Design review of a minibinder against a Streptomyces short-chain dehydrogenase

The starting design is a 90-residue minibinder that lies against a short-chain dehydrogenase from Streptomyces sp. CB02923, mainly through its first strand and first helix. Every structure and binding effect described here is a computer prediction, not a measurement.

Target sequence: MIEQNEEAHIVNTASLAGLLTGGSLYGATKTAVVSLSETVHLELVEGGRKPRISVLCPGLVDTKIYLSQRNRPARLSDAGTIPPGWSADEARHSFQKFGTRPRTIGNEVVRAIHEERFYVLTHPEYKEHIKHRMDCILTNENPTRLPPPGT

Starting binder: GYIFINDVSLVDEGDDGRFLVSTAVFFDDEDRVFTIFGEVDKDSAEEFEEKMVELIEEFMTDDSYTPEQFVEAIEEIAEEVVDDDDFFDD

Backbone model:
Amino acid sequence: MIEQNEEAHIVNTASLAGLLTGGSLYGATKTAVVSLSETVHLELVEGGRKPRISVLCPGLVDTKIYLSQRNRPARLSDAGTIPPGWSADEARHSFQKFGTRPRTIGNEVVRAIHEERFYVLTHPEYKEHIKHRMDCILTNENPTRLPPPGT
Amino acid sequence: GYIFINDVSLVDEGDDGRFLVSTAVFFDDEDRVFTIFGEVDKDSAEEFEEKMVELIEEFMTDDSYTPEQFVEAIEEIAEEVVDDDDFFDD
Repeated sequence: MIEQNEEAHIVNTASLAGLLTGGSLYGATKTAVVSLSETVHLELVEGGRKPRISVLCPGLVDTKIYLSQRNRPARLSDAGTIPPGWSADEARHSFQKFGTRPRTIGNEVVRAIHEERFYVLTHPEYKEHIKHRMDCILTNENPTRLPPPGT
Repeated sequence: GYIFINDVSLVDEGDDGRFLVSTAVFFDDEDRVFTIFGEVDKDSAEEFEEKMVELIEEFMTDDSYTPEQFVEAIEEIAEEVVDDDDFFDD
């Protein structure tokens, strides 16, 4: 009897803002997604299970591009596959979310799953900013922000 | 296999904030199965995320839990937190 959930992988979408200092209320919500996803991963590992969970941390620009294209989708599923039980509107919103921006993100998610990576960072140039947050904690310094990468 | 991508995205930063809650489902490499549930306020988005974390833990720790049952449970959570008037109809 093959267990179905061993073939599934869960990706929770957080944000780069959930890993950095000063992300406002939005950032606080996304920090919670990261923390809860880390908890599930640890509990699976400690329970002897394969932790098929990842957290995706896209940049704010990625999110804004999606939002700016969602108003007034004219038609959705001209030639696409609509799953049984899903409406054309459901497929349309998903295509708008993933079909114009997300081939690169979708490929990175699949690659991360294949490589068994938990953290999926679409903007690795911000790793020094993530490190800076931790450095402030470790050195007992008050929080500060680094300038954007490449400045 | 199945890949589930859960998302609660901020779509309007006004005083109350508005969030898009969604789950995208992928089967094998290229077959995609999508679910979008609609826009909600901040409290409903937080409720959705809390319930999703509990559901994910149940799914990942119960070997008899099928992906189809997981999708149905996600839809039940969405129906609980998304007002019918706020569901996308375009």

The binder's first strand pairs with a target strand, with Y2, F4 and N6 making backbone hydrogen bonds to target H9, V11 and T13. Farther along, binder D7 forms a salt bridge with target K30, and binder L10 rests on target Y26. On the first helix, V53 meets target L36, I56 meets target I10, and M60 meets target L44 and R52. Each mutant is compared with the parent sequence, meaning the best design up to that point.

Swapping I to Q at position 56 gives a mutant that scores above the parent sequence. The glutamine keeps the contact with target I10 and adds a hydrogen bond to target N12, which isoleucine's side chain cannot make and which probably explains the gain. The binder also resettles, bringing V53 against target V40 and E57 against target E43. The swap is kept.

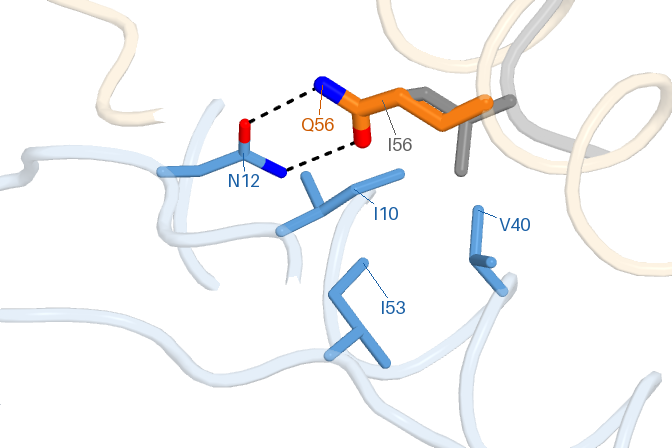
I to Q at position 56, with the old side chain gray, the new one orange, and target I10, N12, V40 and I53 blue. In every panel, a dashed line is a polar contact in that particular model; a bond that most other predictions lack is treated as absent in the text.

With F to Q at position 26, the design scores below the parent sequence. This second-strand phenylalanine has no consistent target partner, and glutamine only grazes target P102 and I105. The contacts do not explain the loss, though the ring may support the binder's own fold. F26 stays.

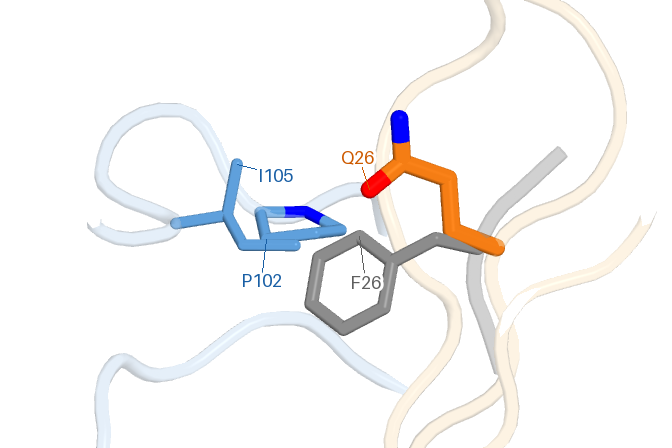
F to Q at position 26, with the old binder overlaid on the new pose, near target P102 and I105.

L to F at position 10 scores far below the parent sequence. Leucine lies against target Y26, whereas the mutant cannot be placed reliably on the target. A bulky, rigid ring may fit poorly at this end of the strand, and the swap is dropped.

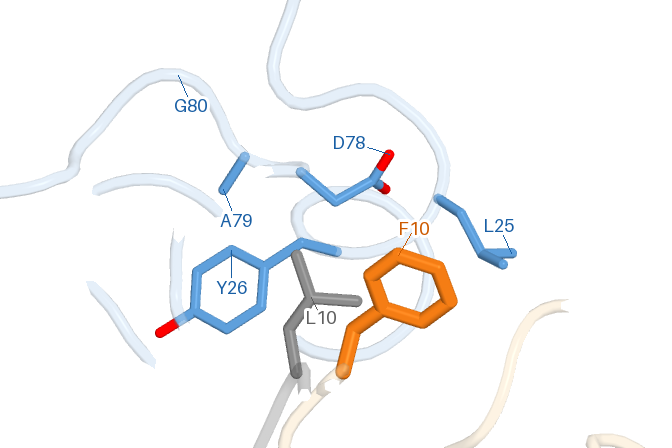
L to F at position 10, with target L25, Y26, D78, A79 and G80.

The mutant carrying E to D at position 57 scores far below the parent sequence. On the first helix, glutamate touches target E43 despite their shared negative charge. With aspartate, no dependable binding arrangement emerges. Aspartate holds the same charge on a shorter side chain and is less suited to helices, either of which could matter. E57 remains.

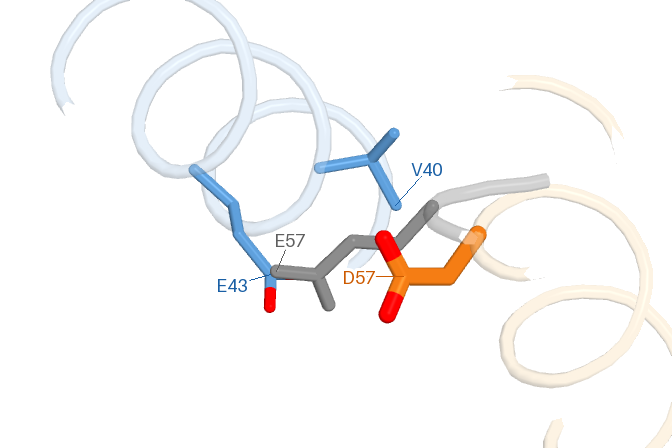
E to D at position 57, beside target V40 and E43.

Together, D to Y at position 63 and F to M at position 70 score far below the parent sequence. Binder D63 forms a salt bridge from a loop to target R49, while binder F70, on the second helix, covers target I10. The mutant's placement is uncertain. Losing the charge, the ring or both could be responsible, and neither swap is kept.

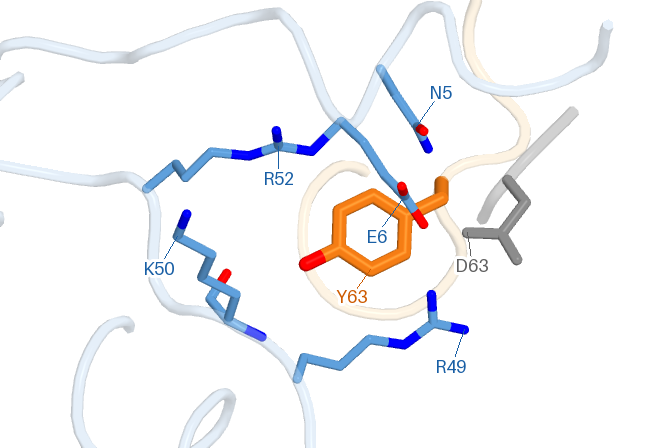
D to Y at position 63, with the mutant overlaid on the earlier pose, among target N5, E6, R49, K50 and R52.

R to E at position 32 scores above the parent sequence. The loop arginine has no lasting target contact, but glutamate settles against target R103, forming a salt bridge and a backbone hydrogen bond. Reversing the charge plausibly lets the loop approach this positive residue. As the binder moves, its I3 and I5 reach target I105 and its F26 reaches target R103. E32 is carried forward.

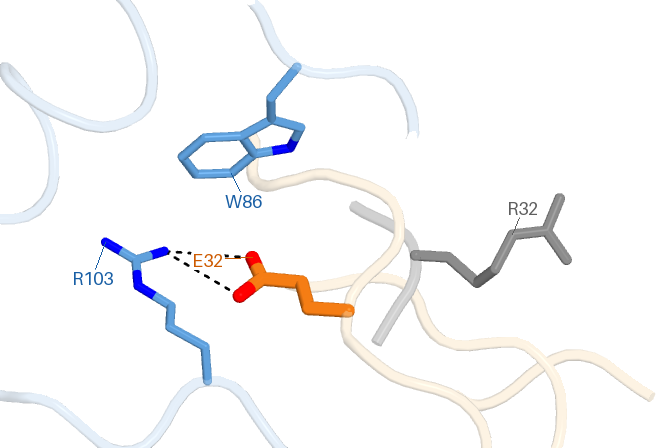
R to E at position 32, with the old binder overlaid on the new pose, near target W86 and R103.

A mutant combining L to M at position 10 with D to E at position 63 scores below the parent sequence. Methionine still touches target Y26, and glutamate still pairs with target R49. However, the binder moves, and its I3, I5 and F26 lose their contacts with target I105 and R103. That may be the cost, but it cannot be assigned to either swap. Both are discarded.

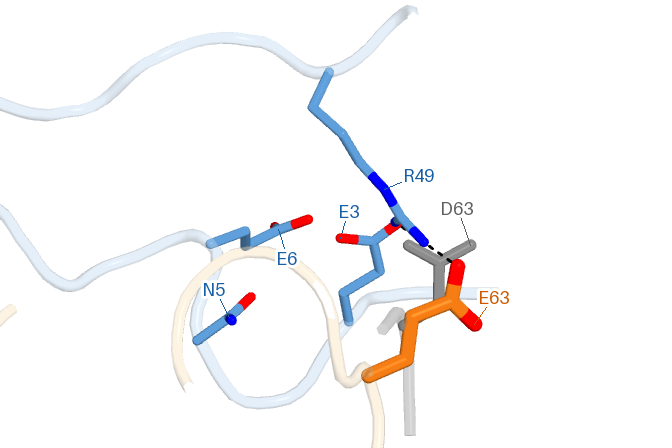
D to E at position 63, with target E3, N5, E6 and R49.

When L to P at position 10 is paired with A to L at position 45, the mutant scores above the parent sequence. Proline preserves the contact with target Y26, and leucine reaches from the first helix to target T29, which alanine does not engage. Binder F19 also gains target L25, while binder Y2 loses a backbone hydrogen bond to target E7. Fuller coverage of this target helix may explain the gain, though neither swap is tested alone. Both join the parent sequence.

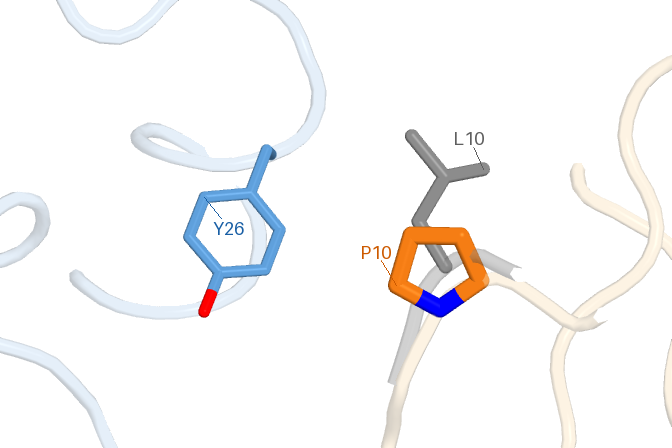
L to P at position 10, with the old binder overlaid on the new pose, beside target Y26.

F to Y at position 26, together with D to N at position 90, scores about level with the parent sequence. Neither position holds a consistent target contact before or after. Tyrosine retains the aromatic ring that glutamine lacks, which fits a structural role for position 26. Neither swap is adopted.

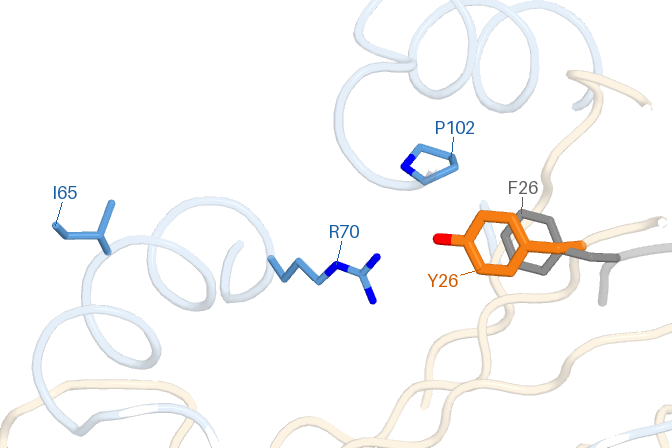
F to Y at position 26, with target I65, R70 and P102.

After a swap of L to H at position 45, the design scores below the parent sequence. Histidine still meets target T29, but binder F19 leaves target L25, and binder E57 trades target E43 for V40. The more polar ring may suit this patch less well than leucine, which stays.

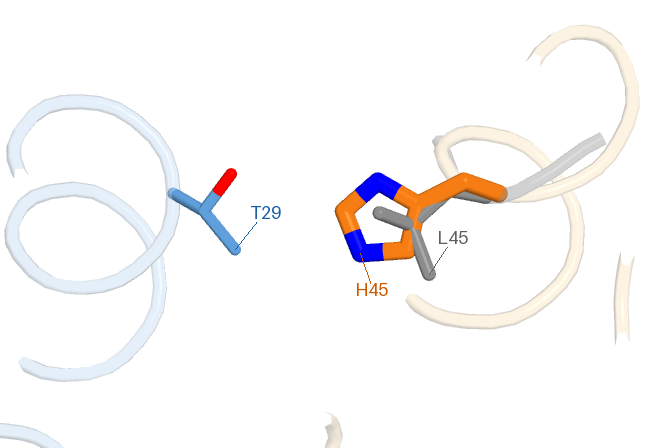
L to H at position 45, with the old binder overlaid on the new pose, beside target T29.

M to L at position 60 scores much like the parent sequence. Either side chain reaches from the first helix to target I10, L44 and R52, suggesting that hydrophobic bulk of about this size is enough. New hydrogen bonds from binder D62 and Y65 to target N5 bring no clear benefit, and M60 is retained.

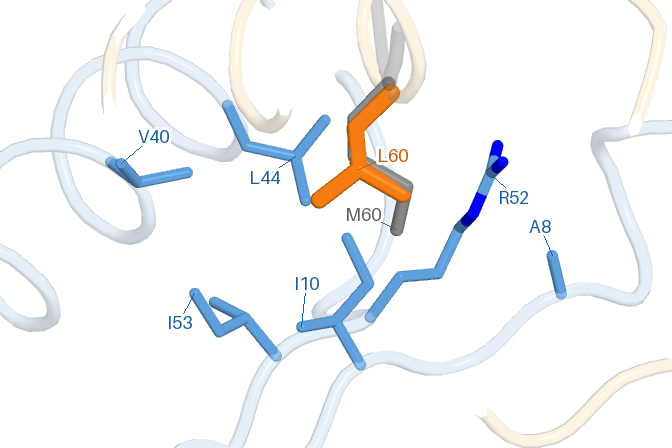
M to L at position 60, among target A8, I10, V40, L44, R52 and I53.

The mutant with F to M at position 4 scores far below the parent sequence. The strand's backbone bonds to target H9 and V11 survive, but the contact with target A8 disappears. Binder K42, L45 and D63 also lose target L25, T29 and R49, respectively, and new contacts with target T29, K30 and L36 evidently do not compensate. The ring probably helps seat the whole binder, and F4 stays.

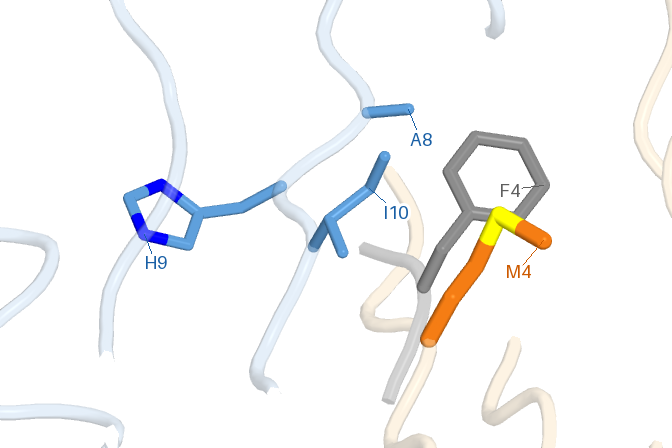
F to M at position 4, with target A8, H9 and I10.

On its own, D to N at position 90 scores about the same as the parent sequence. Neither residue engages the target from the binder's C-terminus, so this side chain's charge seems unimportant. Binder Y2 regains its backbone bond to target E7 without evident benefit, and the swap is left out.

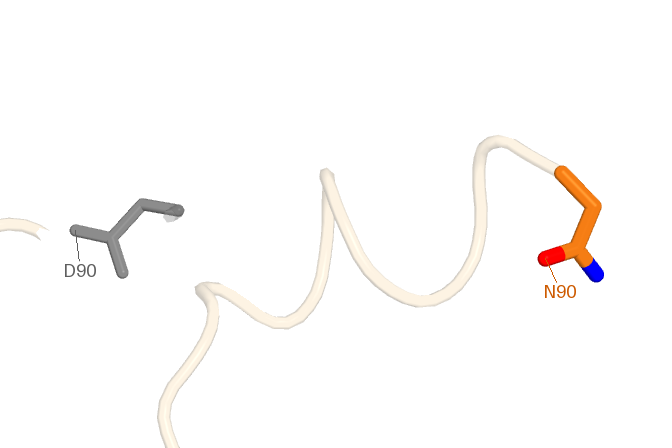
D to N at position 90, with the old binder overlaid on the new pose and no target residue close enough to draw.

Swapping V to I at position 11 leaves the design scoring on a par with the parent sequence. This loop position has no regular target partner in either form, so the extra carbon apparently has little to act on. V11 remains.

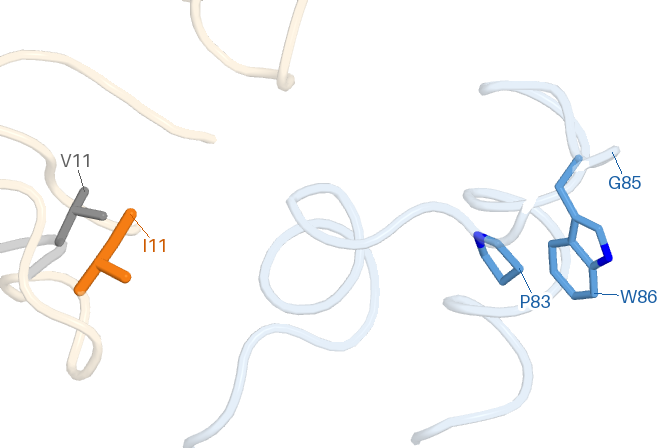
V to I at position 11, with target P83, G85 and W86.

E to V at position 57 scores roughly even with the parent sequence. Valine removes the like-charge pairing with target E43 and touches both E43 and V40. Other contacts appear, including binder F34 with target H93. These changes look favorable and do not explain the flat result, which suggests that the repulsion costs little overall. The swap is not kept.

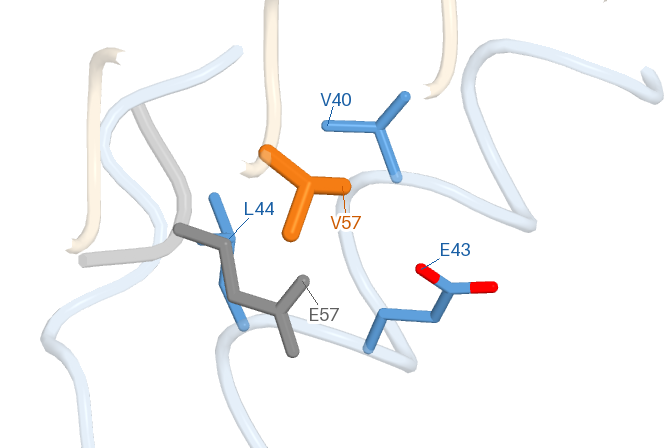
E to V at position 57, with target V40, E43 and L44.

The best design carries L to P at position 10, R to E at position 32, A to L at position 45 and I to Q at position 56. It scores far above the starting design, and its interface is predicted with confidence.

Final binder: GYIFINDVSPVDEGDDGRFLVSTAVFFDDEDEVFTIFGEVDKDSLEEFEEKMVELQEEFMTDDSYTPEQFVEAIEEIAEEVVDDDDFFDD

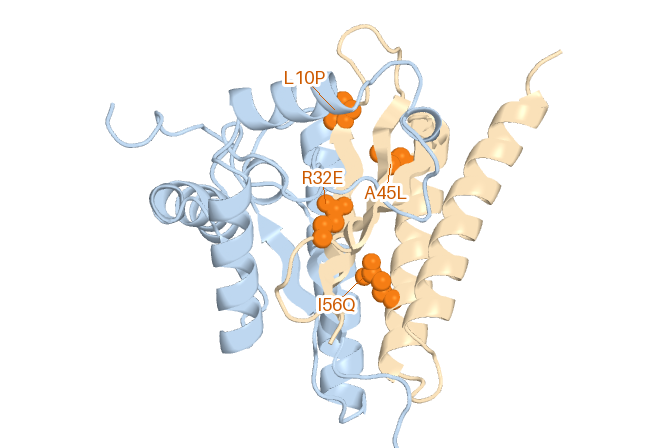
The final complex, with the target pale blue, the binder pale orange and side chains that differ from the start as orange spheres.

The predictions favor a binder that pairs its first strand with target H9, V11 and T13, with phenylalanine at position 4 against target A8. On the first helix, they favor glutamine at 56 to reach target N12, and methionine or leucine at 60 against target I10, L44 and R52. Proline at 10 and leucine at 45 are favored as a pair, facing target Y26 and T29. Glutamate is preferred to arginine at 32, although its bridge to target R103 is absent from the final interface.

An acid at binder position 63 near target R49 and phenylalanine at 70 on target I10 are sensible to retain, though neither is tested alone. Position 57 accepts glutamate or valine, and conservative swaps at 11 and 90 matter little. The predictions argue against methionine at 4, phenylalanine at 10, glutamine at 26, histidine at 45 and aspartate at 57.